# Reviewing a minibinder for peptide chain release factor N(5)-glutamine methyltransferase

The site on this methyltransferase poses a problem of mixed chemistry: exposed hydrophobic side chains and open loop backbone lie among clusters of acidic and basic residues. A binder has to cover the nonpolar patches while satisfying the polar groups it buries. Every structure and binding outcome here is computed, and nothing has been measured.

Target sequence: MTREQAIVQLRAAGCVFAEDEADVLAGAAAGPAALSELVGRRCAGEPLEQVVGYADFCGVRVRLRPGVFVPRVRSELLVRVAVAEAGSRPDPLVVDLCCGSGALGLAVRHRLPGVPLHAADLDPVAVACARDNLGGDVHQGDLFDALPGELRGRITVLLANVPYVATRHLPFLPAEARDHEPASALDGGEDGLAVLRAVLAGARTWLAPGGLVLSEITEAQVGAAVAAVDENGLTPAVSTDDDLDARVITARR

Starting binder, 90 residues: SRRRREKRKLVYKLFKEWKKEFGLDDEEAELIKRAFDDHSANLFKAKEVLKRIIIHRAEEDGDDEEDETEEIEEKYADPSDFEEFLEKLR

Predicted structure:
């Protein structure tokens, strides 16, 4: 399979950036036969990043194990807000809950070398993947239960890119999403905010004074997310990026 | 890159037209955008979500699934329509 043949097949399969994807697949393939195989997996609906085993995200290359949540381009806004906040503080401590592959933490550390950073995820496959990317200080467990107790009251930036799909909407997702990413990375309960509410409920105990929780939300979720922040005695704000079509709720102690 | 951002905006314009044409609410429109973004910018995954939403609404309302299914099939029947759209993104 040539590059031009791959482009044609990828475009016919609905890939908008078929030229870029063909180049990525060709770089991962050990020849024309291997390229044909990788293109076949991609055209069958497997995410490009899982086919090649990595994602380029926020200027870093994130290694991906099979079945690990693929970092989304729109989550660059989370990284930018986190970097701006942590970079403005004299003694930052960054925590990435529901870390998946560790993509957010890796991107933050790339921009803030040496920043103290911990990551956590409930899924042992995600934890193993995050350790591939971050090395140490990756913990397995349910949200704050995973963290060393000495972090209480010290977290300056808490990234919580939590599952956000309302349970009633899961049947609408493409079958390939459910087959290639864990359900725990997708399901956010009745209104998509159940995991965010659990994070907010613990946030005052774990945040340093003036510390900040960040989570990605949808436009439809803004009202409910603001209310959830208020109900937990934190100060809400919303950051947006129209080019990324991204929204981040921030909750400040 | 700028080229990727411009292509994504054109695709999002298409999704706004789908929202209007099919009477989607904000949550449904968001699901379509996320299907596109979450599957490495794949338009057929966005189309799949739209189809599932429309079929689900027809079933809940007790409407004739045949008529609404036929509209969906006509809208998405020819991959060459997506190829022409994709060519405009170049």
């Amino acid at each position: 399979m040539t590059r031009e043949q791959a482009i044609v097949q990828l475009r016919a399969a609905g890939c908008v950036f078929a030229e870029d994807e063909a180049d990525v697949l060709a770089g991962a393939a050990a020849g024309p036969a291997a390229l044909s195989e990788l293109v076949g997996r991609r055209c069958a609906g497997e995410p490009l990043e899982q086919v090649v085993g990595y994602a380029d995200f926020c200027g870093v290359r994130v290694r991906l194990r099979p079945g690990v949540f693929v970092p989304r381009v729109r989550s660059e806004l989370l990284v930018r807000v986190a970097v701006a906040e942590a970079g403005s503080r004299p003694d930052p401590l960054v925590v990435d809950l529901c870390c998946g592959s560790g993509a957010l933490g890796l991107a933050v550390r790339h921009r803030l070398p040496g920043v103290p950073l911990h990551a956590a995820d409930l899924d042992p496959v995600a934890v193993a993947c995050a350790r591939d990317n971050l090395g140490g200080d990756v913990h397995q467990g349910d949200l704050f239960d995973a963290l060393p107790g000495e972090l209480r009251g010290r977290i300056t930036v808490l990234l919580a890119n939590v599952p956000y799909v309302a349970t009633r909407h899961l049947p609408f997702l493409p079958a390939e999403a459910r087959d290639h990413e864990p359900a725990s990375a997708l399901d956010g309960g009745e209104d998509g905010l159940a995991v965010l509410r659990a994070v907010l409920a613990g946030a005052r105990t774990w945040l340093a004074p003036g510390g900040l929780v960040l989570s990605e939300i949808t436009e439809a979720q803004v009202g409910a997310a603001v209310a959830a922040v208020d109900e937990n005695g934190l100060t809400p704000a919303v950051s947006t990026d129209d080019d990324l079509d991204a929204r981040v709720i921030t909750a400040r102690r | 890159s700028r080229r990727r951002r411009e292509k994504r905006k054109l695709v999002y314009k298409l999704f706004k037209e789908w929202k209007k044409e099919f009477g989607l609410d904000d949550e449904e429109a968001e699901l379509i955008k996320r299907a596109f973004d979450d599957h490495s910018a794949n338009l057929f995954k966005a189309k799949e979500v739209l189809k599932r939403i429309i079929i689900h609404r027809a079933e809940e309302d007790g409407d004739d699934e045949e008529d609404e299914t036929e509209e969906i099939e006509e809208k998405y029947a020819d991959p060459s329509d997506f190829e022409e759209f994709l060519e405009k993104l170049r």

In the starting model, binder helix 1 reaches the target's V16 and F17, helix 2 runs past its R72 and R74, and helix 3 lies against its F172 and P174. The binder loop between helices 2 and 3 supplies several hydrogen bonds. Each mutant is made from, and compared with, the incumbent, the best design at that point.

## H39N

Once H39N is adopted, the binder is predicted to hold the target more tightly. In the binder's loop, H39 packs against target P174, E176 and A177, and its backbone hydrogen-bonds to target R42. Asparagine keeps that bond and gives up the packing. No new contact explains the gain, though a smaller polar side chain may fit here more easily. This mutant becomes the incumbent.

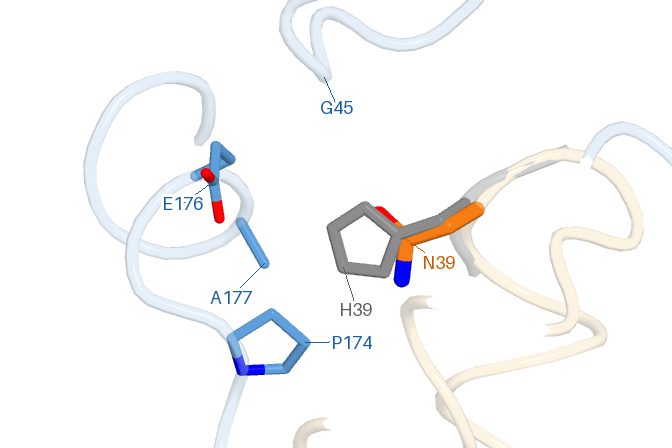
H39N near target G45, P174, E176 and A177, with the old side chain gray, the new one orange and target residues blue. These views use one predicted model apiece and draw its polar contacts as dashes; only those that persist from model to model count as bonds in the text.

## F36V

F36V is flagged as probably looser than the incumbent in its predicted binding. F36, in binder helix 2, rests on target V16, whereas valine makes no lasting contact. Binder A41 picks up packing on V16, but N39 loses its backbone bond to target R42. Valine is plausibly too short to replace the ring, and F36 stays.

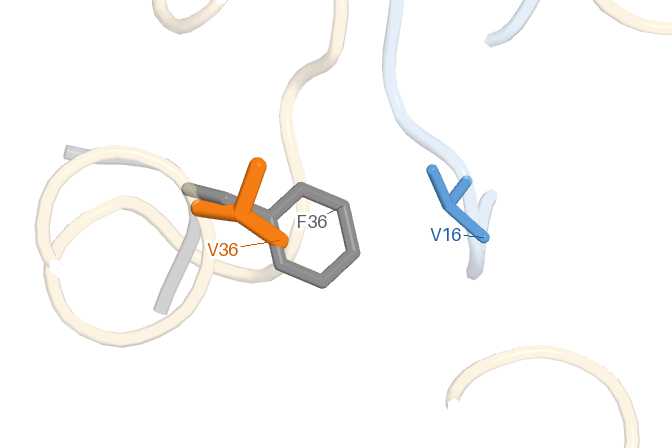
F36V beside target V16.

## L43F

Compared with the incumbent, L43F is predicted to preserve affinity. At the start of binder helix 3, L43 makes a backbone-to-backbone hydrogen bond with target G14 and packs on target V16. Phenylalanine keeps the bond without the packing, which suggests that the bond matters more. With nothing gained, leucine remains.

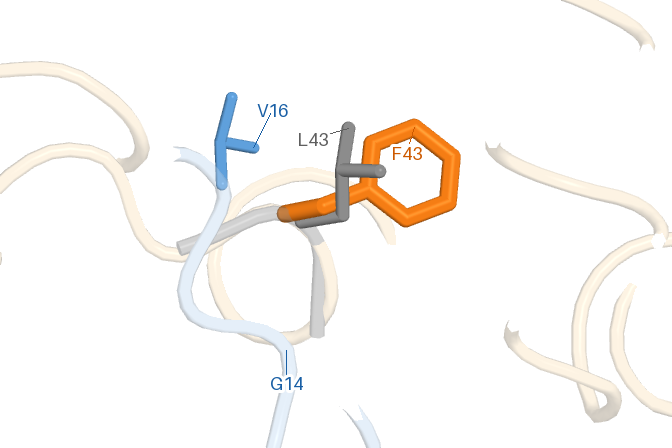
L43F beside target G14 and V16.

## F36L

The computed binding call for F36L is a loss. Like valine, leucine fails to keep hold of target V16. Binder A41 and F82 now touch V16, and R5 pairs with target E76, but binder R4 and K7 lose their packing on F17 and V16, respectively. Hydrophobicity alone seems insufficient at this position, and the swap is dropped.

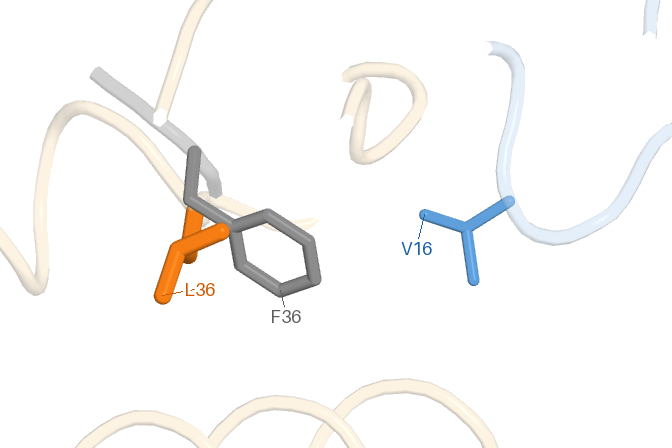
F36L beside target V16.

## S40Q

With S40Q in place, the modelled binder holds the target more loosely. S40, in the binder's loop, hydrogen-bonds to target E49. Glutamine keeps that bond and adds packing on target E21 and L48, yet binder V49 slips off target P174. The longer side chain may displace neighbouring parts of the interface, so extra contact need not help. Serine is retained.

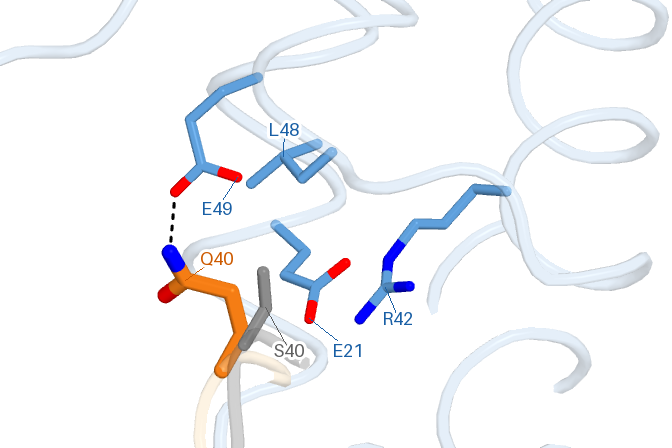
S40Q among target E21, R42, L48 and E49.

## E70K

E70K is predicted to be essentially indistinguishable from the incumbent. Neither side chain at this position in binder helix 4 touches the target consistently, which probably explains why reversing the charge matters so little. The incumbent stands.

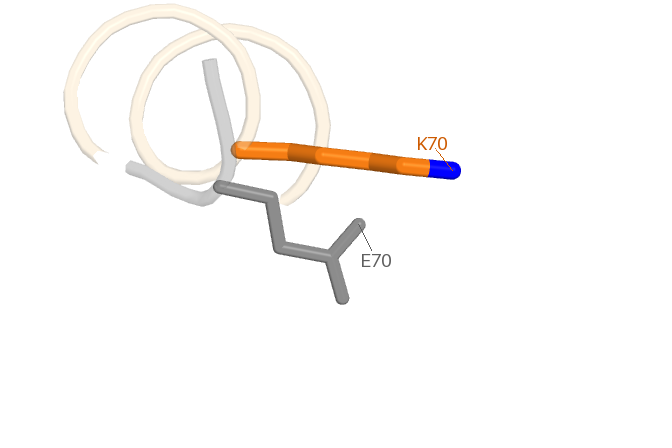
E70K, with no target residue close enough to be drawn.

## L43G

Relative to the incumbent, L43G is predicted to reduce affinity. Glycine only grazes target G14 and V16, and the backbone bond that both leucine and phenylalanine make is gone. Binder N39 and N42 also lose hydrogen bonds, to target R42 and A13. Glycine's flexibility likely loosens the junction between loop and helix, and the swap is set aside.

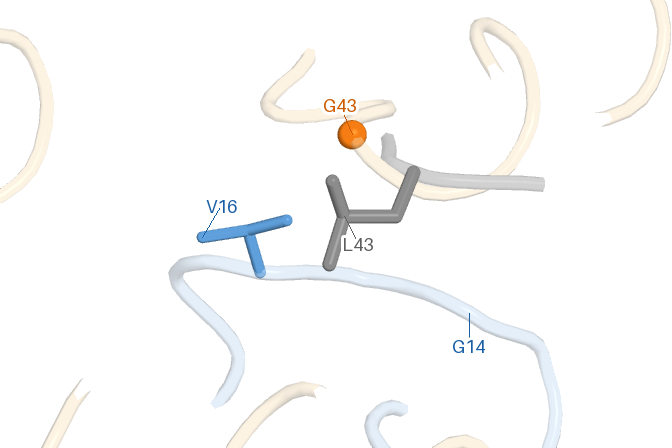
L43G beside target G14 and V16.

## N42D

For N42D, the predicted call is a loss of binding. N42, in the binder's loop, hydrogen-bonds to the backbone of target A13 and packs on G14, while aspartate hardly reaches either. An amide can donate a hydrogen bond to a backbone carbonyl and a carboxylate cannot, which offers a likely reason. N42 stays.

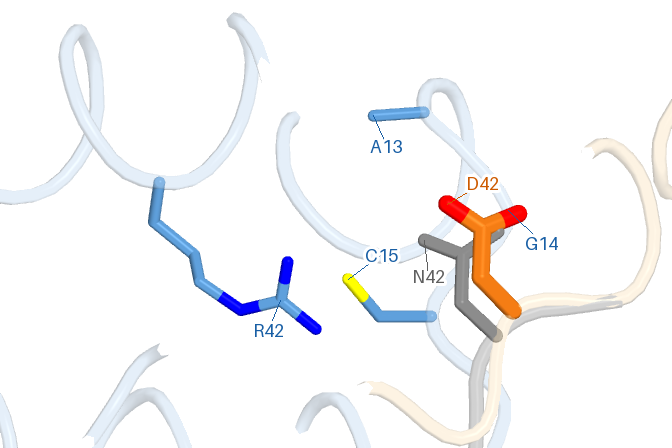
N42D near target A13, G14, C15 and R42.

## F36I

Once F36I is introduced, the binder is expected to bind far more loosely. Isoleucine also loses target V16. In binder helix 1, R4 lets go of target F17 and D20, and K7 trades its packing on V16 for a salt bridge with D20. The aliphatic replacements all seem to lack the ring's reach or flat shape, although the contacts do not clearly explain why this one costs most. F36 is kept.

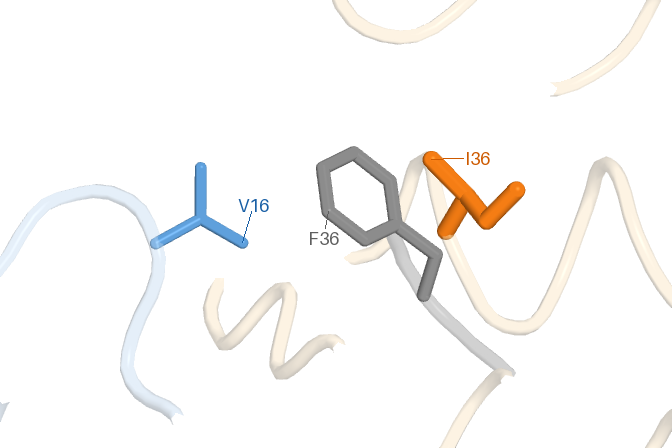
F36I beside target V16.

## D38N

D38N is flagged as probably tighter than the incumbent in its computed binding. D38, in binder helix 2, forms salt bridges with target R72 and R74. Asparagine gives these up but hydrogen-bonds to R72 and still packs against it. Next door, binder N39 gains hydrogen bonds to target R42 and the backbone of G45. A neutral amide may be cheaper to bury and may let the loop settle. The incumbent now carries D38N/H39N.

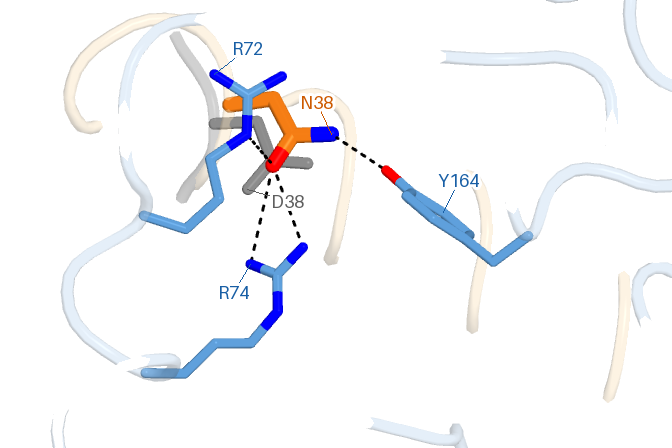
D38N near target R72, R74 and Y164.

## R34K

Set against the incumbent, R34K is predicted to leave affinity unchanged. R34, in binder helix 2, packs against target R74, placing like charges together. Lysine instead hydrogen-bonds to the backbone of target Y164. It still brings a positive charge into this region, which may be why nothing is gained. The swap is not carried forward.

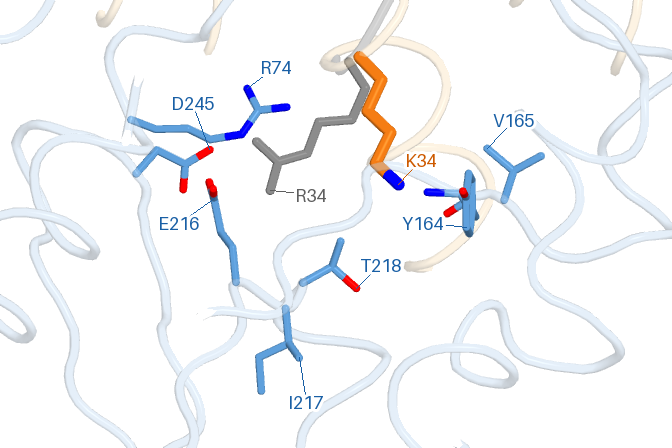
R34K among target R74, Y164, V165, E216, I217, T218 and D245.

## K7N

The modelled call for K7N is weaker binding. K7, in binder helix 1, packs on target V16 and F17, despite lying near the like-charged R11. Asparagine merely brushes F17, and binder L43 also loses V16. Lysine's long hydrocarbon stem appears to be worth more than the repulsion costs, so K7 remains.

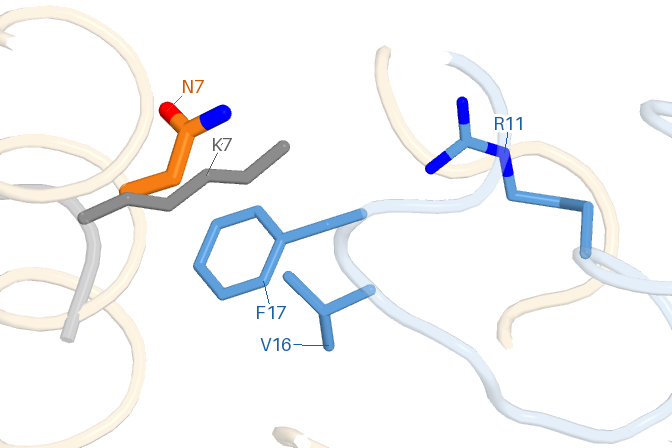
K7N near target R11, V16 and F17.

## K45R/E48T

With K45R/E48T installed, predicted binding is much looser. Both positions lie in binder helix 3. Arginine keeps K45's packing on target P174 and its salt bridge with E176. Threonine escapes E48's repulsion with E176 but also loses its packing on P174. Elsewhere, binder N39 loses its bonds to target R42, and K9 its salt bridge with D243. The cost cannot be assigned to either swap alone, and neither is kept.

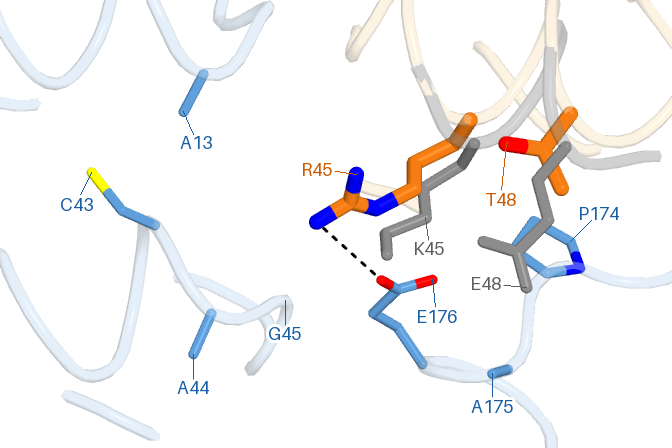
K45R/E48T near target A13, C43, A44, G45, P174, A175 and E176.

## E27A/R34F

E27A/R34F is predicted to bind more tightly than the incumbent. In binder helix 2, alanine gives up E27's salt bridge with target R168 and its packing on H169. Phenylalanine removes the like-charge contact with target R74 and packs on Y164, V165, L173 and L186. Binder L31 and V49 also gain target L173. Filling this hydrophobic pocket is a plausible explanation and fits lysine's lack of benefit, but neither swap is tested alone. Both join the incumbent.

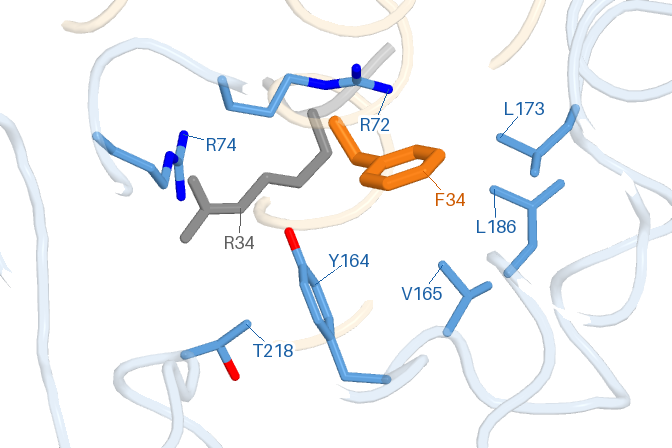
R34F among target R72, R74, Y164, V165, L173, L186 and T218.

## Y12F/L43M

Compared with the incumbent, Y12F/L43M is predicted to lower affinity. In binder helix 1, phenylalanine keeps Y12's packing on target D245 but lacks the hydroxyl that bonds to R74. Methionine preserves the backbone bond to target G14. Binder R8 moves from target F17 toward V73, R74 and L244, while F34 loses L173 and F36 loses V16. The missing hydroxyl is a reasonable suspect, though methionine may contribute. Both swaps are dropped.

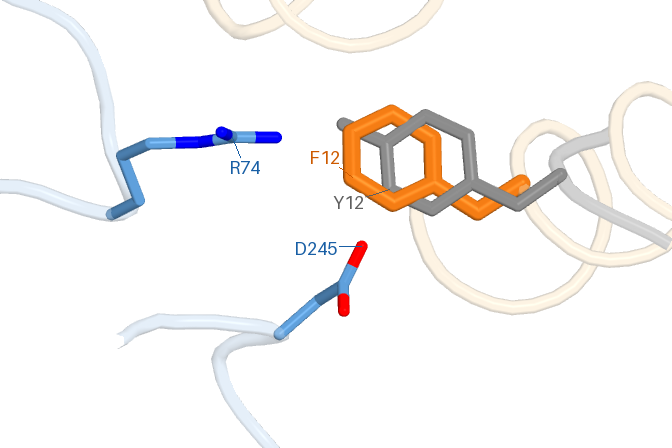
Y12F beside target R74 and D245.

## What this target wants from a binder

The best design carries E27A/R34F/D38N/H39N. It is predicted to bind far better than the starting binder, and its interface is modelled with confidence.

Final binder: SRRRREKRKLVYKLFKEWKKEFGLDDAEAELIKFAFDNNSANLFKAKEVLKRIIIHRAEEDGDDEEDETEEIEEKYADPSDFEEFLEKLR

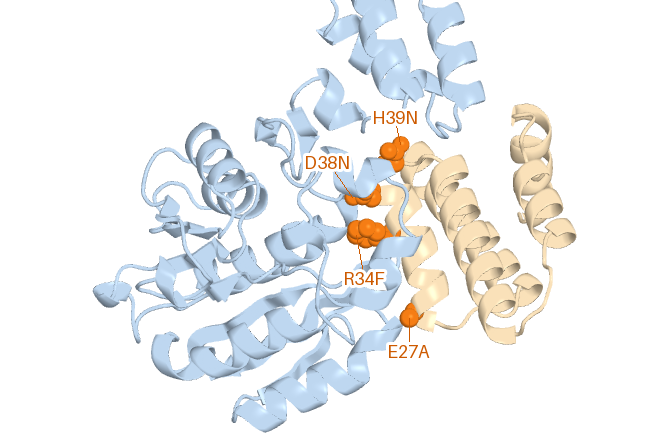
The final complex, with the target pale blue, the binder pale orange and side chains that differ from the start as orange spheres.

The predictions favor covering two nonpolar regions. At target V16 and F17, they prefer the binder's aromatic F36 and long-stemmed K7. At the pocket formed by target Y164, V165, L173 and L186, they favor F34, assessed only together with A27. Binder L31, V49, R52, I53 and H56 cover nearby target F172, though these positions are never varied.

Between those regions, the predictions favor compact, neutral hydrogen-bonding residues: binder N38 for target R72, N39 for R42 and G45, S40 for E49, and N42 for A13. Binder position 43 appears to need a residue that holds the backbone bond to target G14, as leucine and phenylalanine do. Y12, K45 and E48 are best retained, on the weaker evidence of paired swaps.

The predictions argue against aliphatic replacements at binder position 36, asparagine at 7, glutamine at 40, aspartate at 42 and glycine at 43. They also caution against prizing every salt bridge, since the one from binder E27 and those from D38 are given up in mutants predicted to bind more tightly.